Sequence changes in a minibinder against a polyhydroxyalkanoic acid system protein

The target is a polyhydroxyalkanoic acid system protein from Methylobacterium, or possibly one domain of it.

Target sequence: MAKQIVITVPHSLATEEVRRRLDRHTDWAKRRLEKDNIKIAIEDWHGNARGFAARALGQNVSGSLDIGEDALRLTAALPLTLGLFSPVLEAAARHYAAELLA

Starting binder sequence: SPYERLAENPKEFMEEIRREAERIAKKKGVSPKEALREGADRIFEKYLKAVGKFESPEEMFDAFLDAIIEGLKAALA

This is the structural model for those sequences.
């Protein structure tokens, strides 16, 4: 059974600005991940939401990103093999997103 | 810079998180998962305060990614 994580990061920006910041870094971040053999497929925006799927170290992660008026929400499904590691991933993602949206 | 040190020592970064989580579990009696979540938050905050300000989002991403990859390898070992 997969482990579901949900991360909510408050922001005080217009949703258009959140989207612009995410878009500015997407191509660089994808290339950076590929240098460590992490393949990521990122879907087009559908409104203020987009999905993603990644593969790293033989593990599959999938999820979605949703830009709300007050917060960015990330939902991801992790394989059970990473269950105890998920709090560390949550903390890293939360702190990075908070810095990006600050 | 402090975040360069983070990127150079990802194993020590993960060990700091483990030690902090153990301290929290003993002090608060919370579950191992909750202790790990709180420990990770504390250690990330410690490093962010030491850095003060990243020069770019890319530098922050690099540092965090290196640590996360090392932790993933350990979790899958």

All structures and binding effects described here are predicted by computation, not measured in the laboratory.

The first round makes P57I in the binder's helix 4, where proline packs against target H25 and L100. Predicted affinity rises. Isoleucine keeps both contacts and adds E99, probably by offering more nonpolar surface. This variant becomes the working design, against which rounds are compared until another replaces it.

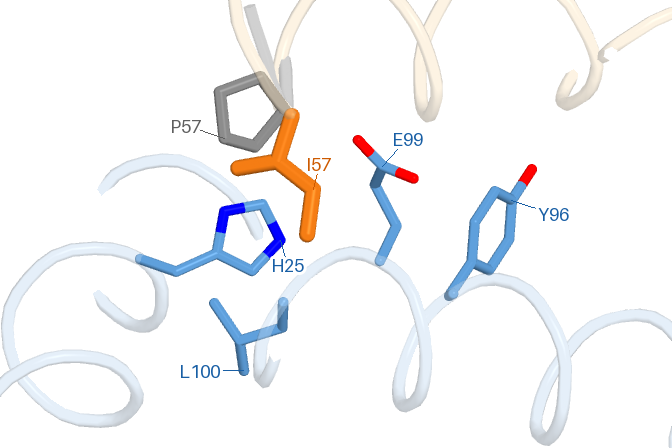
P57I beside target H25, Y96, E99 and L100, with the old side chain gray, the new one orange and target residues blue. Here and below, any dashes link polar atoms that lie close in one sampled model; the description keeps to bonds found in a majority of the models.

Round 2 combines D66K, I69L and G71Q in helix 4. D66 forms a salt bridge with target R32, I69 rests on D36 and I38, and G71 grazes F85. The result is a predicted loss. L69 keeps its partners and Q71 packs on F85, but K66 gives up the bridge and brings a positive charge near arginine, a plausible cost.

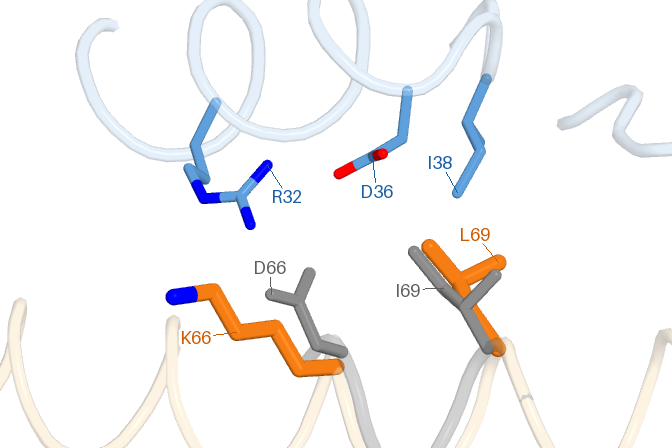
I69L and D66K with target R32, D36 and I38.

In helix 3, K33 lies near the like-charged target K3, and round 3 tests K33E. Predicted affinity is essentially unchanged, so the working design stays. Glutamate does bridge to K3, but an exposed ion pair may barely repay the cost of displacing water.

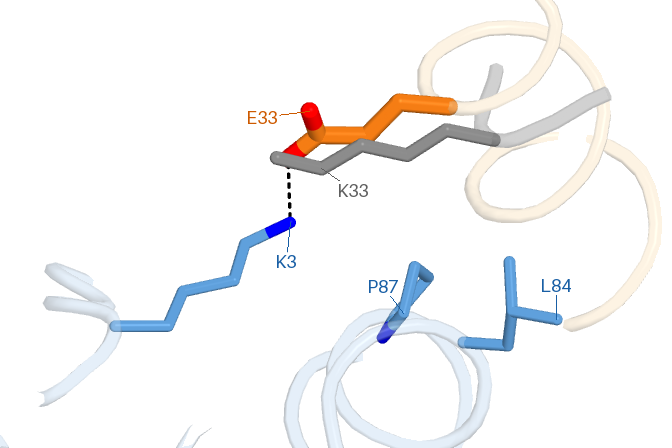
K33E with target K3, L84 and P87.

Round 4 makes D62E in helix 4, where aspartate touches target W28 and bridges to R32. Predicted affinity falls sharply. Glutamate retains both interactions and adds packing on R32, so its contacts do not explain the loss.

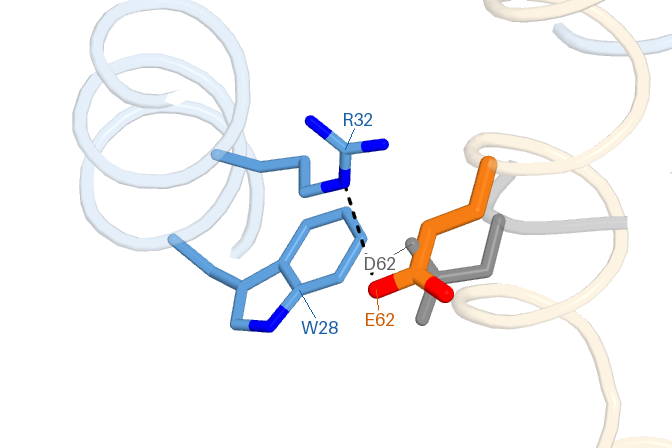
D62E with target W28 and R32.

Round 5 introduces I57K, M60H and L72I along helix 4. I57 contacts target H25, E99 and L100, M60 covers H95, Y96 and E99, and L72 meets L57 and F85. The combination is computed to be unfavorable. K57 hydrogen-bonds to the E99 backbone but approaches the positive R21, H60 retains only E99, and I72 shifts to L89. Lost nonpolar packing is a likely cause.

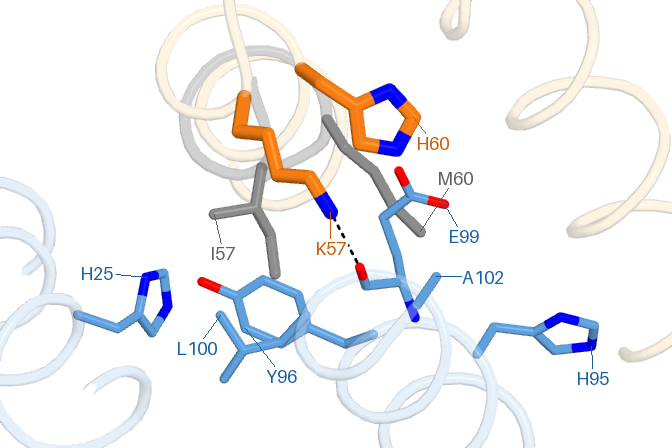
I57K and M60H with target H25, H95, Y96, E99 and L100.

I68N, I69L and A75L follow in round 6, also in helix 4. I68 lightly touches target F85, V88, L89 and A92, I69 lies on D36 and I38, and A75 meets F85. A large predicted loss results. L69 keeps its contacts and L75 moves to L82, while N68 presses a polar amide against F85 and L89, where it probably lacks hydrogen-bond partners.

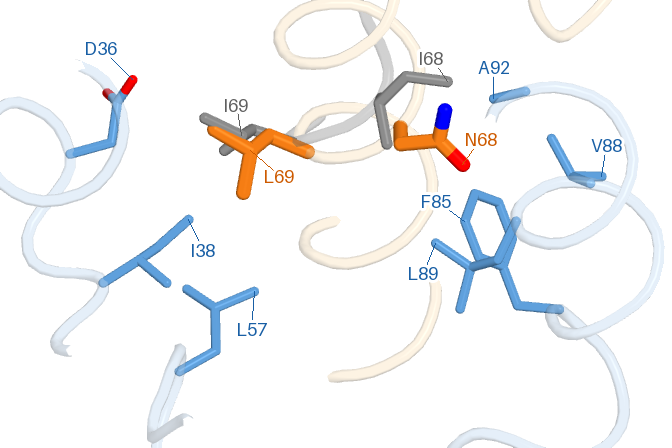
I68N and I69L with target D36, I38, F85, V88, L89 and A92.

Round 7 joins K33I and E45Q in helix 3 with L72F. K33 neighbors target K3, E45 packs on H95, and L72 contacts L57 and F85. Predicted affinity is lower. I33 only brushes L84 and P87, Q45 stays on H95, and F72 adds A56 and L82. The extra contacts bring no net benefit, perhaps because the ring fits awkwardly.

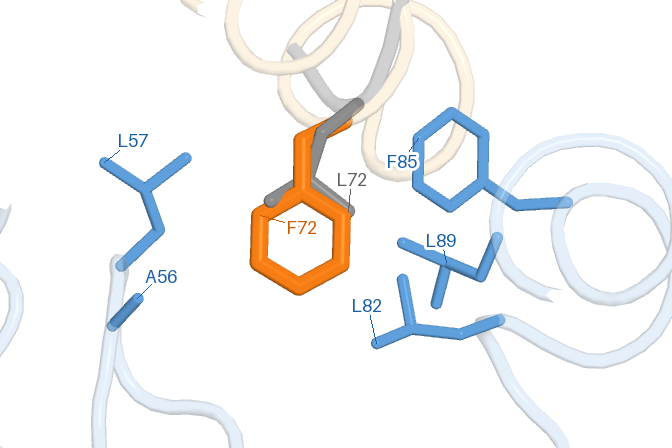
L72F with target A56, L57, L82 and F85.

Round 8 enlarges side chains through A40V, L72F and A75F. A40, in helix 3, sits on target V88, while L72 touches L57 and F85, and A75 touches F85. Predicted affinity drops steeply. V40 adds P87 and A91, F72 adds L82, and F75 merely grazes L84. The binder's D41 loses its hydrogen bond to target H95, suggesting that added bulk disturbs how the helices sit.

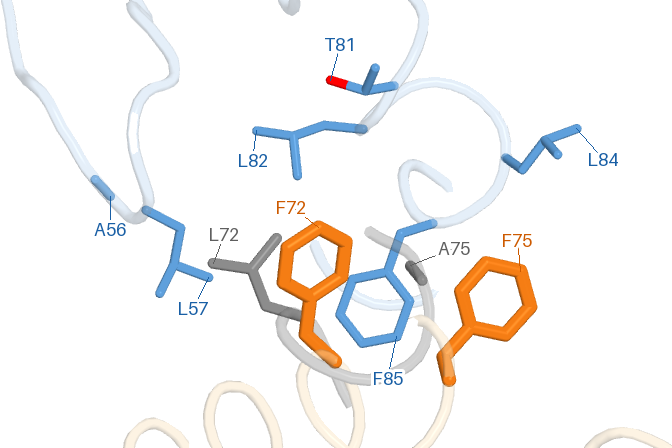
L72F and A75F with target L57, L82, L84 and F85.

In round 9 the changes are D41Y and F44K in helix 3, plus D66M. D41 bridges to target R94 and hydrogen-bonds to H95, F44 packs on A91, A92 and H95, and D66 pairs with R32. The predicted loss is large. No reliable bound arrangement emerges, so new contacts cannot be described, but removing salt bridges while putting a charge at a nonpolar site could account for it.

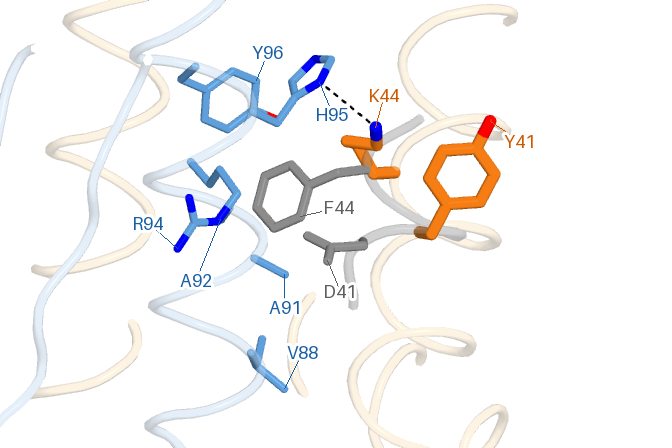
F44K and D41Y with target A91, A92, R94 and H95.

Round 10 tries M60L, L65S and D66E in helix 4. M60 spans target H95, Y96 and E99, L65 packs on R32 and L33, and D66 bridges to R32. Predicted affinity falls. L60 loses H95, E66 scarcely reaches R32, and S65 trades its packing for a hydrogen bond to R32 that probably cannot replace the buried surface.

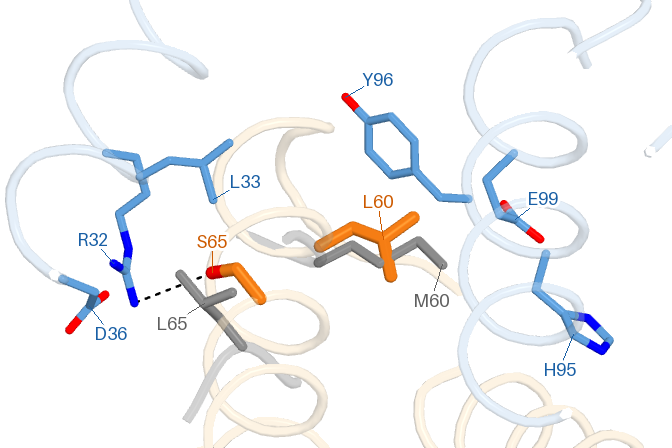
M60L and L65S with target R32, L33, H95, Y96 and E99.

Round 11 brings together K33E, D62E and I68L. K33 is near target K3, D62 engages W28 and R32, and I68 loosely borders F85, V88, L89 and A92. This gives a predicted gain, and all three changes enter the working design. E33 bridges to K3, E62 bridges to R32 as D66 lets go, and L68 packs on A92. Since K33E alone is neutral and D62E alone strongly unfavorable, a better leucine fit is a reasonable inference, although the changes may depend on one another.

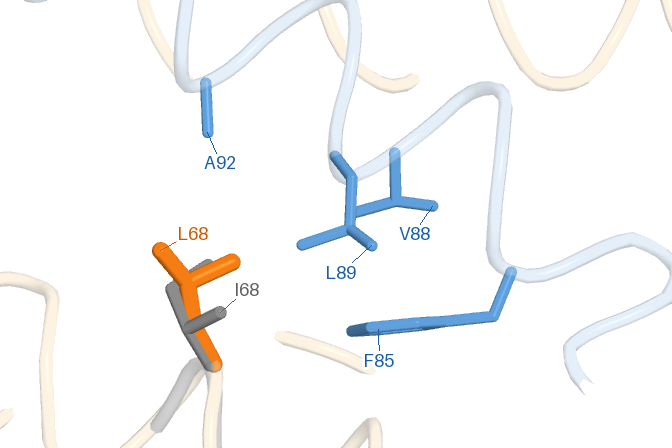
I68L with target F85, V88, L89 and A92.

Round 12 applies D41P, F44L and L76N. D41 engages target R94 and H95, F44 covers A91, A92 and H95, and L76, late in helix 4, meets L57, Q59, T81 and L82. Predicted affinity is far lower. P41 loses the polar interactions and may distort helix 3, L44 keeps only A91, and N76 has no stable partner. Any of these could contribute.

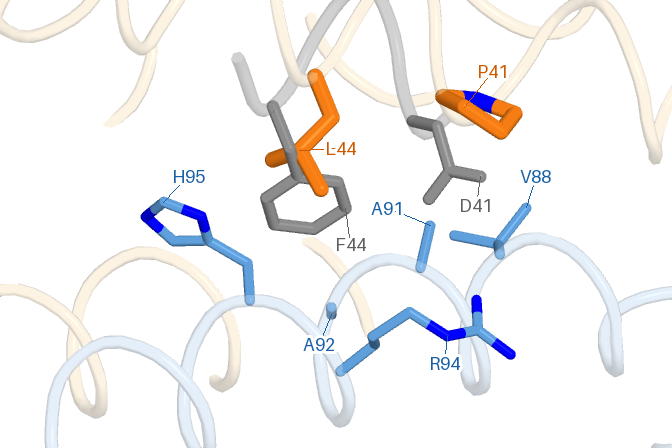
F44L and D41P with target A91, A92, R94 and H95.

E45Q, M60W and D66Y make up round 13. E45 touches target H95, M60 lies across H95, Y96 and E99, and D66 now lacks a steady contact. The set is computed to be strongly unfavorable. Q45 and W60 keep the same partners and Y66 finds none, so the contacts leave the loss unexplained, though tryptophan may be too bulky.

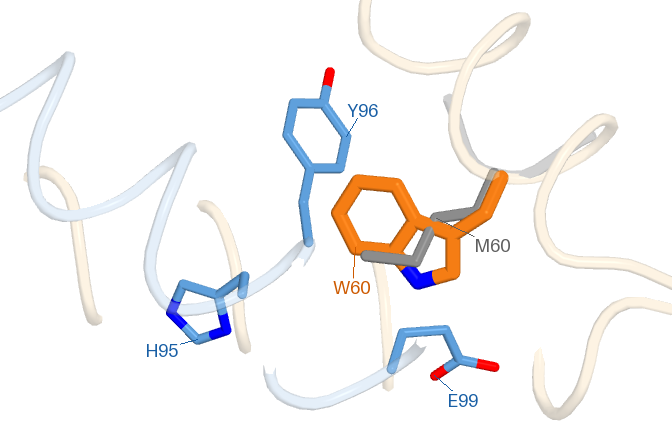
M60W with target H95, Y96 and E99.

Round 14 alters the start of helix 4 with I57V, E58R and E62V. I57 contacts target H25, Y96, E99 and L100, E58 rests on W28, and E62 touches W28 and bridges to R32. There is a large predicted loss. V57 keeps only Y96 and L100, R58 stays on W28, and V62 packs without a salt bridge. Reduced packing and less negative charge near R32 probably both matter.

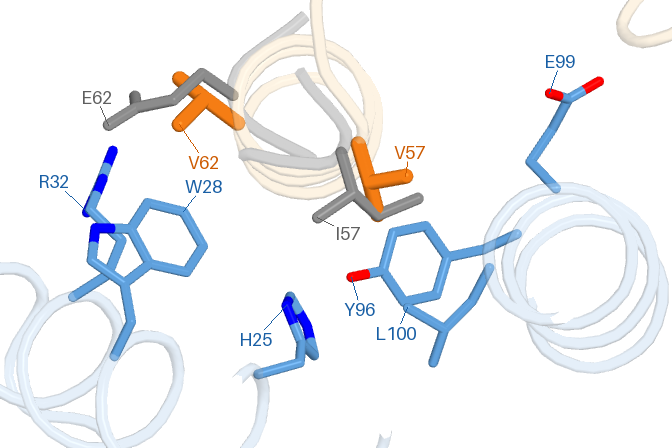
I57V and E62V with target H25, W28, R32, Y96, E99 and L100.

Round 15 tests F44Y, E45L and L65W. F44 packs on target A91, A92 and H95, E45 on H95, and L65 on R32 and L33. Predicted affinity declines. Y44 and L45 keep their partners, while W65 extends to D36 and I38 and hydrogen-bonds to D36. The binder's F61 loses target L33, which may indicate crowding.

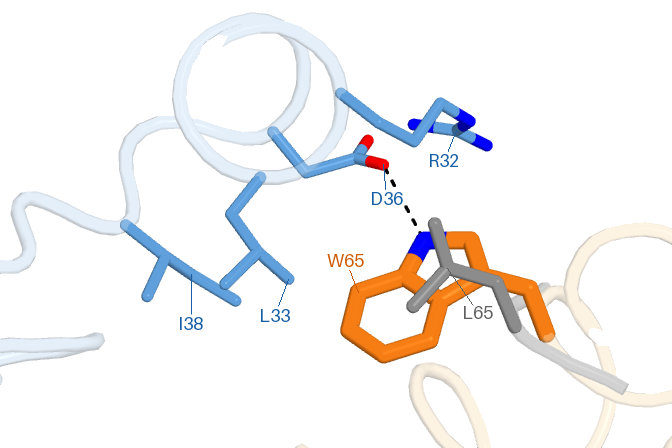
L65W with target R32, L33, D36 and I38.

In round 16, I17L in helix 2 accompanies E33A and L65A. I17 touches target V88, E33 bridges to K3, and L65 lies against R32 and L33. Predicted affinity falls markedly. L17 keeps V88, A33 loses the bridge, and A65 makes no lasting contact. Together with the serine and tryptophan variants, this suggests that position 65 suits a medium-sized nonpolar residue.

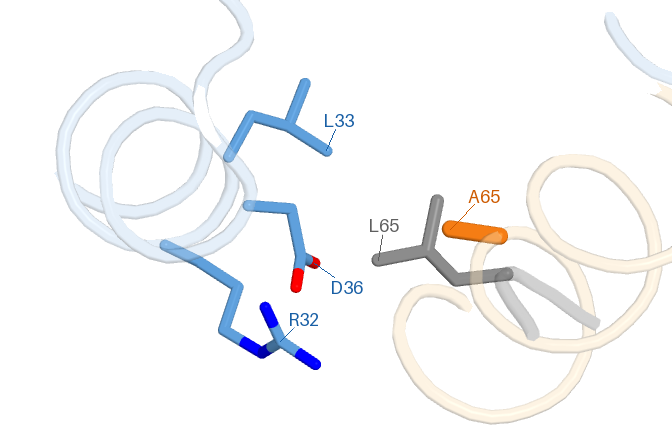
L65A with target R32, L33 and D36.

Round 17 makes only L48Q, in helix 3, where leucine packs on target H95. The change is computed to be unfavorable. Glutamine preserves the packing and adds a hydrogen bond to H95, but elsewhere the binder's L36 and R37 lose packing on target L84 and E90, which may offset it.

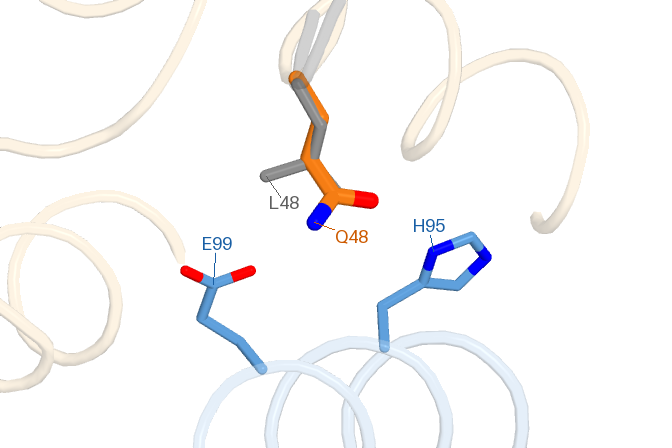
L48Q with target H95 and E99.

Round 18 combines E4K in helix 1 with L48Q and D66M. Neither E4 nor D66 has a steady target contact, and L48 rests on target H95. Predicted affinity is higher, and this becomes the working design. Q48 hydrogen-bonds to both the side chain and backbone of H95, M66 brushes R32 and D36, and K4 makes no stable contact. Binder F64 and L68 gain packing on target A92 and F85. Given the loss with L48Q alone, the benefit seems to require at least one of its companions.

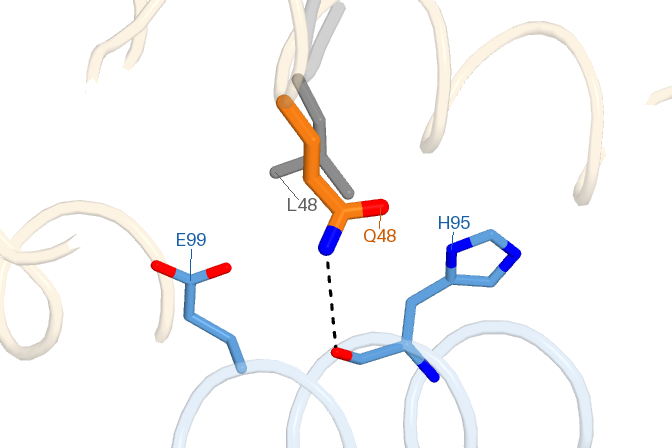
L48Q with target H95 and E99.

Round 19 makes E33K, Q48K and A75L. E33 bridges to target K3 and touches P87, Q48 hydrogen-bonds to H95, and A75 grazes F85. A large predicted loss follows. K33 and K48 keep their packing but lose the bridge and hydrogen bonds, and L75 gains nothing. Those lost polar interactions may contribute, although the K3 bridge makes little difference alone in round 3.

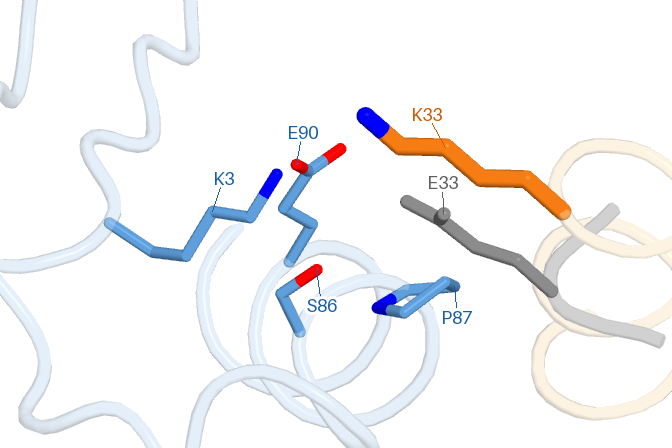
E33K with target K3, P87 and E90.

The best design is therefore that of round 18, carrying E4K, K33E, L48Q, P57I, D62E, D66M and I68L. Its predicted affinity is far higher than that of the starting binder, and its interface is modelled with confidence.

Final binder sequence: SPYKRLAENPKEFMEEIRREAERIAKKKGVSPEEALREGADRIFEKYQKAVGKFESIEEMFEAFLMALIEGLKAALA

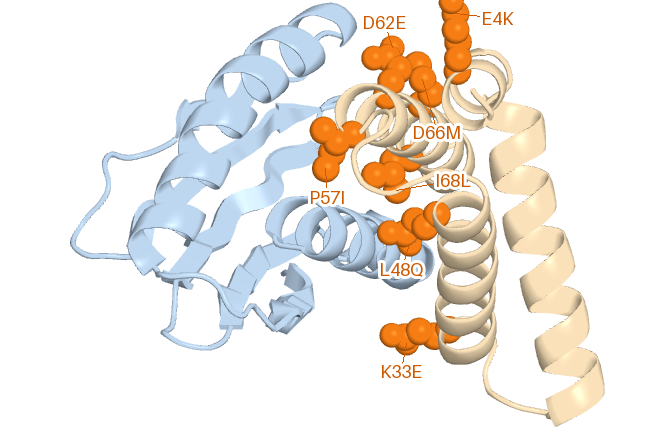
The final complex, with the target pale blue, the binder pale orange and side chains that differ from the start as orange spheres.

Against this target, the predictions favor a closely fitted nonpolar face on binder helices 3 and 4. Isoleucine at 57, the only gain traced to a single change, covers target Y96, E99 and L100 beside binder M60. Aromatic F44 lies over target A91, A92 and H95, while F61, never varied, spans the target helix from H25 to L33. Leucines suit 65, against target R32 and L33, and 68, 72 and 76, along the patch formed by target L57, L82, F85, V88, L89 and A92. Around this face, the favored design places binder acids at 33, 41 and 62 opposite target K3, R94 and R32, and glutamine at 48 against H95, though E62 and Q48 appear only in favorable combinations and each is a predicted loss alone.

The predictions discourage polar or shortened side chains on the nonpolar face, added bulk at binder positions 40, 60, 65, 72 and 75, and loss of the acid at 41. Most of these cautions rest on combined changes, so individual blame is uncertain, and an extra contact or hydrogen bond does not by itself promise higher predicted affinity.